Nanobody design against a YbaK domain protein

The target was a YbaK/aminoacyl-tRNA synthetase-associated domain-containing protein from Bacteroidota.

Target sequence: MHPNVYKVLHDNNIPYQEIRHDSFSFPIHSPVDFAKALNYELGRITKSVFLRSKQKDKYVMAVCSMGKKLDFGGLAALAGVAKLEVAEKQELADKIGYPVNGVCSIGLSPDIQVFIDKPLAAFPTVLVGSGEAAVEIELSPAALIDISKANASAITLE

Starting nanobody, numbered sequentially along the chain: QVQLVESGGGSVQPGGSLRLSCVVSGYISLIDTVGWFRQVPGKGLEWVSGIDTDDGTTYYADSVKGRFTISQDNAKNTVYLQMNSLKPEDTAMYYCAAIDRFFSGGGIYEYWGKGTQVTVSS

Backbone model:
């Protein structure tokens, strides 16, 4: 995992498990395959989407279950801006320092506002990025919300 | 949030060629990589080829190297798979798939098309 993520987890004594994608004996190609390999509901597998205002003066990280559609209009309203756009690949690298395939809400700059989709709180654990490609972290949603300093809100359309 | 629609499948004789197309629509800025998978009935999915949509880097499975070519036309939001020297073992349902830029799962494709059938008659 990324050193910044490791530091936050260990400084806060957060229980977690590291899940490496190469630890499985068969190929994993989709989120459904990944959930099946773990014997988990798909909804426990998450993605972290980096958004920003058109003026590039407001940055948002939105965390939701795989297969869900983000409510960009609702997120913009929650963030107090007219519109949110998906950040470009270079903006992600410049602002966060995590690889695109390792993005998570943990260890971010305080000027990045984090929203976590409210239904995620109903799972015993969820899987999130580690700041390292092909490595996930499994932890409780309560811990994730706390260490991410997140607002738990309804941010998906379904 | 992203839709993928394949086309260009069909029936050909061994040694023939087909070109598959994958049109990408919706929030296309969520996409990092577009790839092709295939599935023979009774077998699992096989990764075939992929292209990084930002820098154009291409990747191929050993089973198709030298025969298949992946390419993109960013003006049309379309990825192509040119399949040459087709063999009966290339007969499969072909799926276009895409990696979400923001999923940490390196090589895991969130978005999938419904597939297009390729049949190579022996």
């Amino acid at each position: 995992m990324h050193p910044n993520v490791y530091k936050v987890l260990h400084d806060n004594n957060i229980p977690y498990q590291e899940i490496r994608h190469d630890s499985f004996s068969f190929p994993i190609h989709s989120p459904v395959d990944f959930a099946k390999a773990l014997n988990y509901e798909l909804g426990r597998i998450t993605k972290s989407v980096f958004l920003r205002s058109k003026q590039k003066d407001k940055y948002v990280m939105a965390v939701c279950s795989m297969g869900k559609k983000l409510d960009f209009g609702g997120l913009a309203a929650l963030a107090g801006v007219a519109k949110l756009e998906v950040a470009e690949k270079q903006e992600l690298a410049d602002k966060i320092g995590y690889p695109v395939n390792g993005v998570c809400s943990i260890g971010l700059s305080p000027d990045i506002q984090v929203f976590i989709d409210k239904p995620l709180a109903a799972f015993p654990t969820v899987l999130v990025g580690s700041g390292e490609a092909a490595v996930e972290i499994e932890l409780s949603p309560a811990a994730l919300i706390d260490i991410s300093k997140a607002n738990a809100s309804a941010i998906t359309l379904e | 949030q992203v839709q993928l629609v394949e086309s260009g499948g069909g029936s050909v004789q061994p040694g023939g060629s087909l070109r598959l197309s994958c049109v990408v629509s919706g929030y296309i800025s969520l996409i990092d990589t577009v790839g092709w998978f295939r599935q023979v009935p009774g077998k699992g999915l096989e990764w075939v080829s992929g292209i990084d949509t930002d820098d154009g880097t291409t990747y191929y499975a050993d089973s198709v190297k030298g025969r298949f070519t992946i390419s993109q036309d960013n003006a049309k939001n379309t990825v192509y798979l040119q399949m040459n020297s087709l063999k009966p073992e290339d007969t499969a349902m072909y799926y276009c798939a895409a990696i979400d830029r923001f999923f940490s799962g390196g090589g895991i494709y969130e978005y999938w098309g419904k597939g297009t059938q390729v049949t190579v008659s022996s």

All structures and binding outcomes here are computer predictions, not measurements.

The first candidate carried Y27→K in CDR1, and its predicted affinity held steady. Neither the aromatic ring nor the positive charge gave a reliable placement on the target, so there were no contacts to compare. The starting sequence remained the working design.

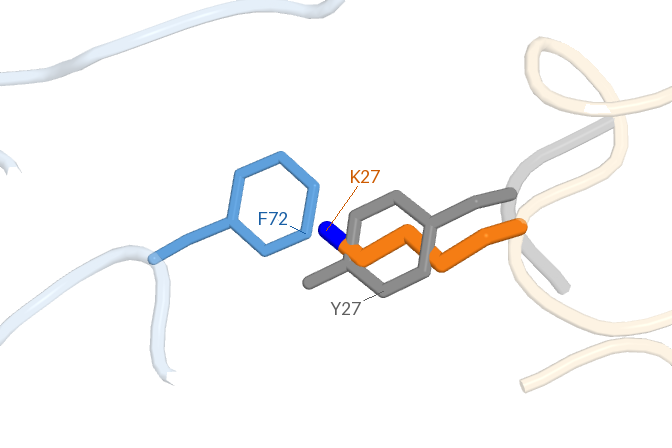
Y27→K near target F72, with the old side chain in gray, the new one in orange and target residues in blue. Each close-up shows one of several predicted models, with close polar atoms joined by dashes; some don't hold up in repeat predictions, and the text doesn't count them.

With F102→L and G105→T in CDR3, the modelled complex was likely looser than with the working design. One change removed a ring and the other restricted a flexible backbone, but neither design docked convincingly, leaving the decline unexplained. Both were dropped.

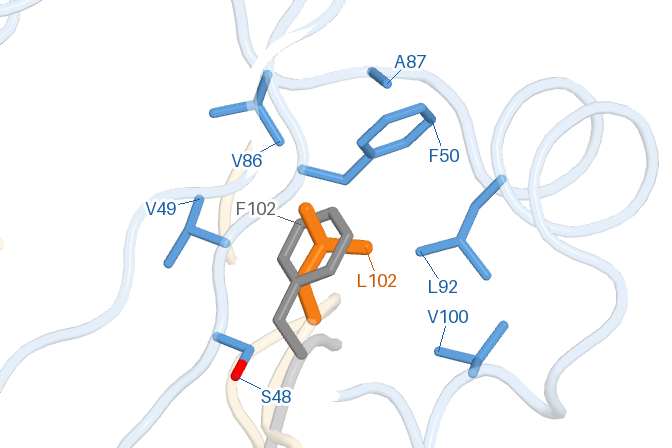
F102→L with target S48, V49, F50, V86 and L92.

Judged against the working design, the candidate with S29→L in CDR1 and I108→L in CDR3 had a firmer predicted hold. A credible complex now emerged, with binder L29 against target V86 and binder L108 against target H21, I28, H29, S30, P31 and F34. Leucine plausibly suited valine better than polar serine had, though neither change could be credited alone. Both were kept.

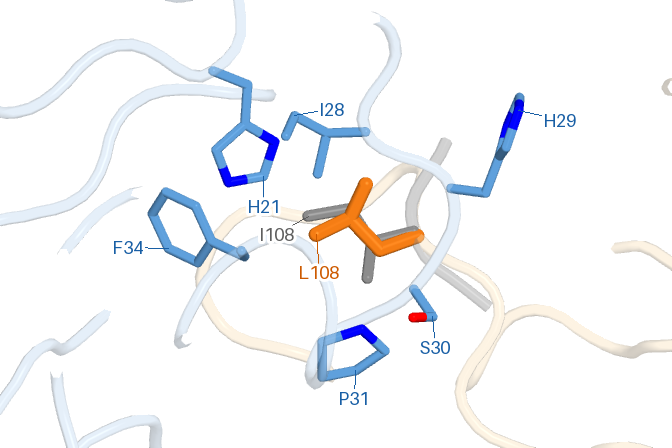
I108→L with target H21, I28, H29, S30, P31 and F34.

For Y27→I, the predicted affinity improved. Isoleucine touched target F72, as tyrosine had, while in CDR3, F103 reached target H21 and S104 gained a backbone hydrogen bond with target T46. A compact hydrophobic side chain may have let the loops settle more closely. This became the working design.

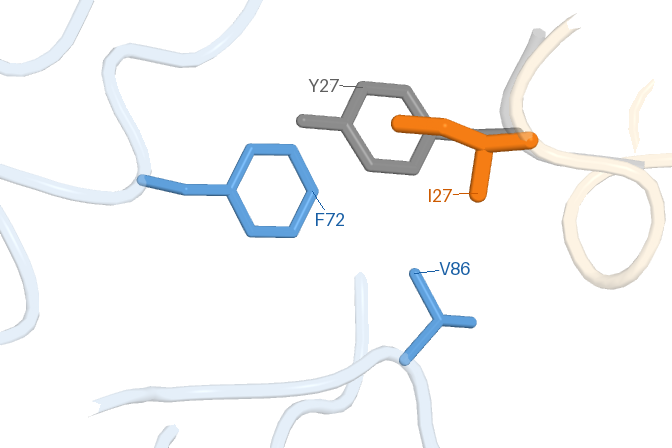
Y27→I with target F72 and V86.

The complex bearing L29→F in CDR1 and D54→Y in CDR2 was predicted to be far looser. Binder L29 had rested on target V86 and binder D54 had formed a salt bridge with target K89, but the candidate had no dependable placement. Added bulk, lost charge or both could have been responsible, and the pair was rejected.

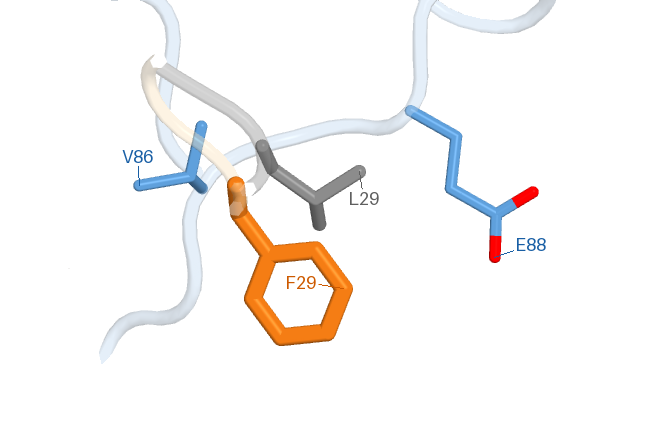
L29→F with target V86 and E88.

With D54→L alone, the modelled hold was looser. Leucine still lay against target K89 but could not pair with its charge. Binder G106 gained a backbone hydrogen bond to target H21, while binder F103 left target P31. The lost salt bridge was the likely cost, and may also have hurt the tyrosine candidate. D54 stayed.

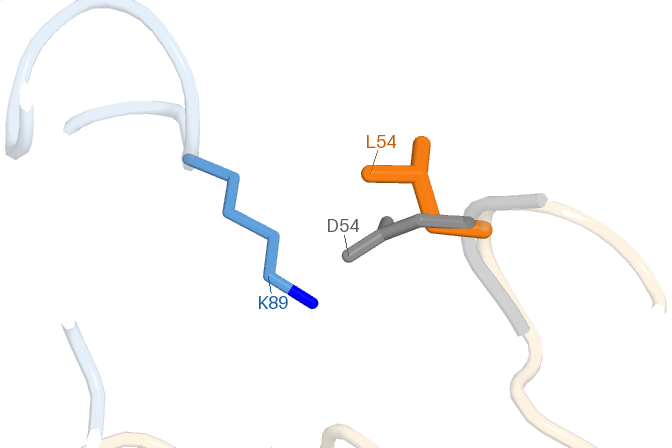
D54→L with target K89.

For G105→N with L108→V, both in CDR3, the computed affinity fell sharply. The backbone of binder G105 had hydrogen-bonded to target A134 and E136, and binder L108 had covered the patch around target P31. The candidate could no longer be placed reliably. Asparagine may have crowded the loop, or valine may have been too short for the patch. Neither was kept.

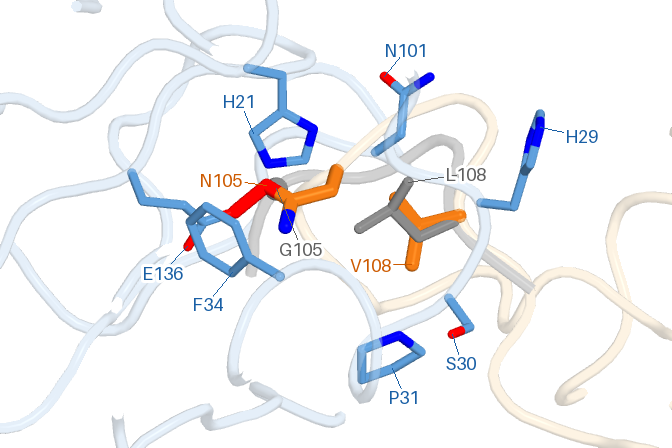
L108→V and G105→N with target H21, P31, F34, N101 and E136.

The complex with L108→I and Y111→W in CDR3 was predicted to be tighter. The restored isoleucine touched the same patch as leucine, apart from target H29, and tryptophan only grazed target K47, like the tyrosine before it. Elsewhere, binder D100 gained a salt bridge with target K47, binder S104 a backbone hydrogen bond with target A134, and framework W112 a contact with target H29. Binder D32 lost its salt bridge with target K89, binder R101 also left that lysine, and binder F103 lost contact with target P31. The benefit seemed to come from a reseated loop and could not be assigned to either change. Both were carried forward.

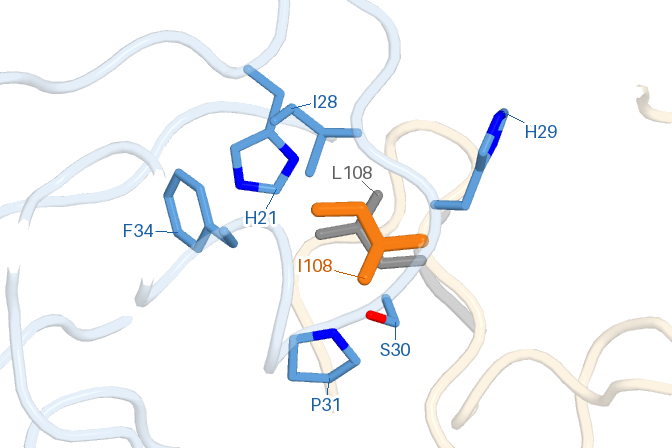
L108→I with target H21, I28, H29, S30, P31 and F34.

Against this working design, F102→L with I108→F gave a far looser predicted hold. Binder F102 had nestled among target S48, V49, F50, V86 and L92, with a backbone hydrogen bond to S48, while binder I108 lay on the patch around target P31. No trustworthy complex remained. Leucine may have underfilled the first site, or phenylalanine overfilled the second, and both were discarded.

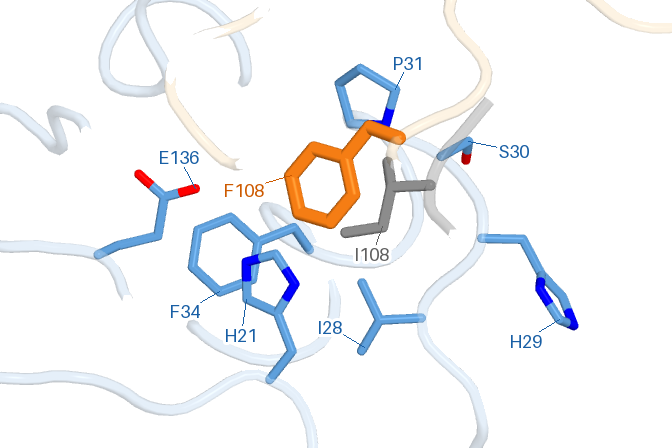
I108→F with target H21, I28, P31, F34 and E136.

For F102→Q with S104→V, the predicted affinity dropped steeply. Glutamine kept only target S48 and V49 of the ring's partners. Binder S104 had hydrogen-bonded to target A134 and E136, whereas valine simply rested against target G102, G129 and E136. Binder R101 regained target K89, but the loss of both hydrophobic packing and hydrogen bonds probably outweighed that. The pair was dropped.

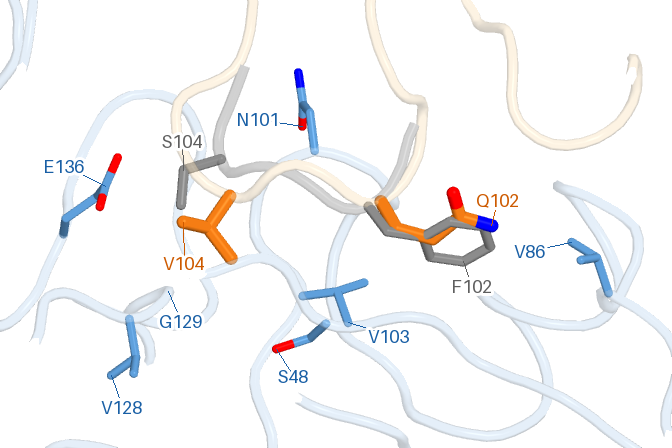
S104→V and F102→Q with target S48, V86, G129 and E136.

With F102→Q alone, the modelled complex was also far looser. Glutamine touched target V49 and L92 and hydrogen-bonded to the backbone of target F50, but lost target S48 and V86. Binder D100 lost its salt bridge with target K47, while binder D32 paired with target K89 and binder G105 bonded to target E136. This change sufficed for a large loss, so the previous candidate said little about S104. A polar amide was apparently a poor substitute for a ring in this hydrophobic pocket, and F102 stayed.

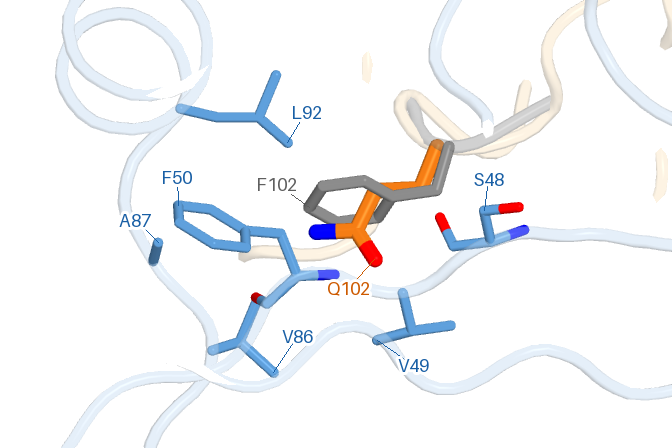
F102→Q with target S48, V49, F50, V86 and L92.

Judged against the working design, E110→V in CDR3 had a much looser predicted hold. Valine preserved the packing on target P31 and M66 but lost glutamate's salt bridge with target K47 and its hydrogen bond to the backbone of target G67. Binder D100 also lost target K47, binder W112 left target H29, and binder S104 shifted from target A134 to T46 and V128. The carboxylate thus appeared to steady the whole loop, and E110 was retained.

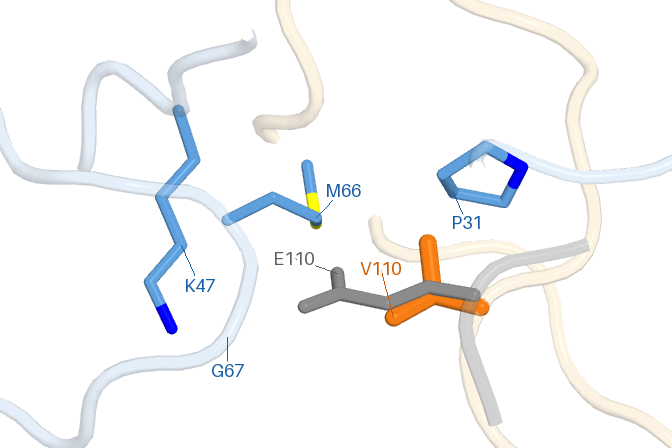
E110→V with target P31, K47, M66 and G67.

For D32→Q in CDR1, the computed affinity was about the same. Aspartate had only brushed target K89, V100 and N101, and the longer, neutral glutamine settled against target V100. With no salt bridge there in the working design, the charge probably mattered little. The change was not adopted.

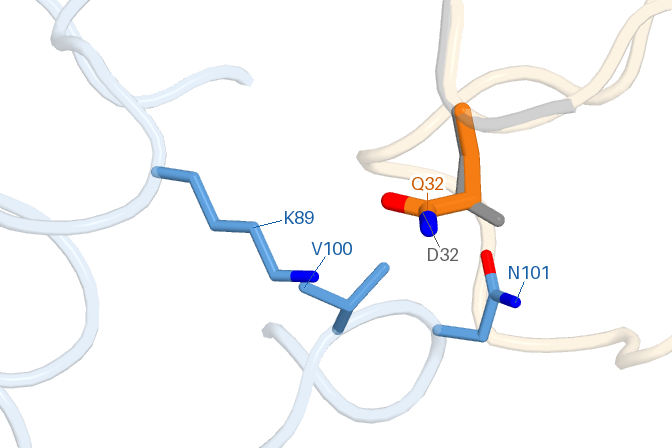
D32→Q with target K89, V100 and N101.

The complex bearing G106→P in CDR3 was predicted to be tighter. Glycine had scarcely reached target H21 and A134, whereas proline sat against target N101 and A134. Binder D100 and F103 gained backbone hydrogen bonds to target N101, and binder D32 met target V100, although binder S104 lost its hydrogen bond to target E136 and binder I108 left target F34. Proline may have both added surface and fixed the loop in a favorable shape. This became the working design.

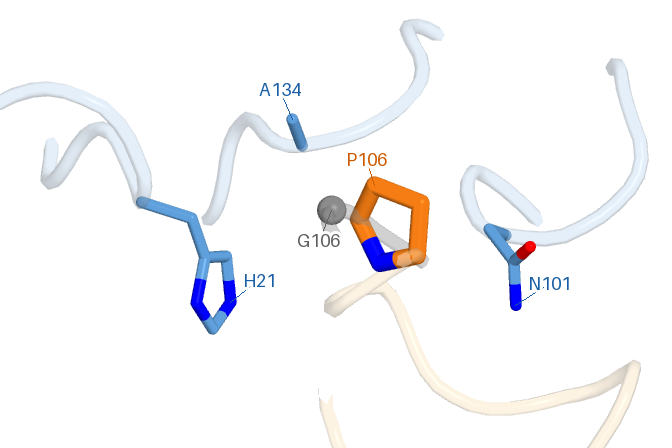
G106→P with target H21, N101 and A134.

With D100→Y and E110→W in CDR3, the modelled hold was far looser. Both acids had formed salt bridges with target K47, alongside hydrogen bonds from binder D100 to target N101 and from binder E110 to target G67. The candidate had no convincing placement. Losing both charges was a likely cause, consistent with E110→V, though two large rings may also have crowded the site. Both changes were rejected.

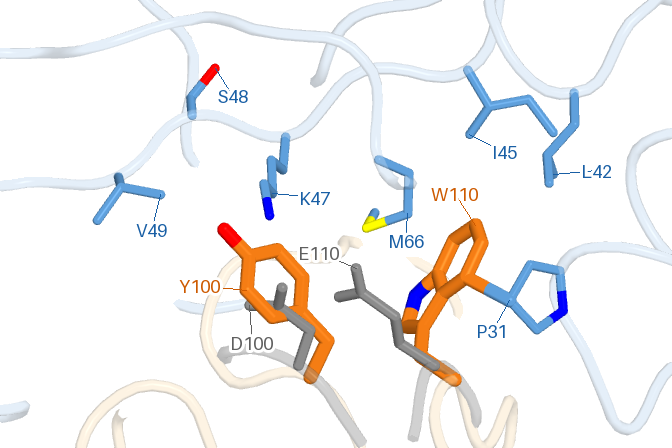
E110→W and D100→Y with target P31, I45, K47 and M66.

The best design overall carried Y27→I, S29→L, G106→P and Y111→W, with position 108 back at its original isoleucine. It had a confidently modelled interface and was predicted to bind far better than the start.

Final sequence: QVQLVESGGGSVQPGGSLRLSCVVSGIILLIDTVGWFRQVPGKGLEWVSGIDTDDGTTYYADSVKGRFTISQDNAKNTVYLQMNSLKPEDTAMYYCAAIDRFFSGPGIYEWWGKGTQVTVSS

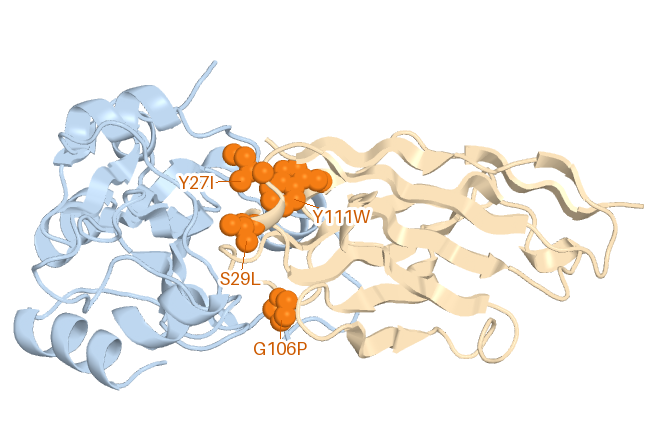
The final complex, with the target in pale blue, the binder in pale orange and side chains that differ from the start as orange spheres.

Overall, the predictions favored an interface carried mainly by CDR3. The clearest preferences were phenylalanine at binder 102, in the pocket formed by target V49, F50, V86 and L92, and glutamate at binder 110, which joined binder D100 in pairing with target K47. Proline was favored at binder 106, beside target N101 and A134, and isoleucine or leucine suited binder 108, near target P31. Outside CDR3, the predictions favored aliphatic side chains at binder 27 and 29, against target F72 and V86, and aspartate at binder 54, facing target K89. Binder 32 tolerated glutamine.

The changes to avoid, according to the predictions, were a polar side chain at binder 102 and hydrophobic replacements for the acids at binder 54 and 110. Leucine at 102, rings at 29, 100 or 108, valine at 104 or 108 and substitutions of G105 appeared only in unfavorable pairs, so their individual costs remained uncertain.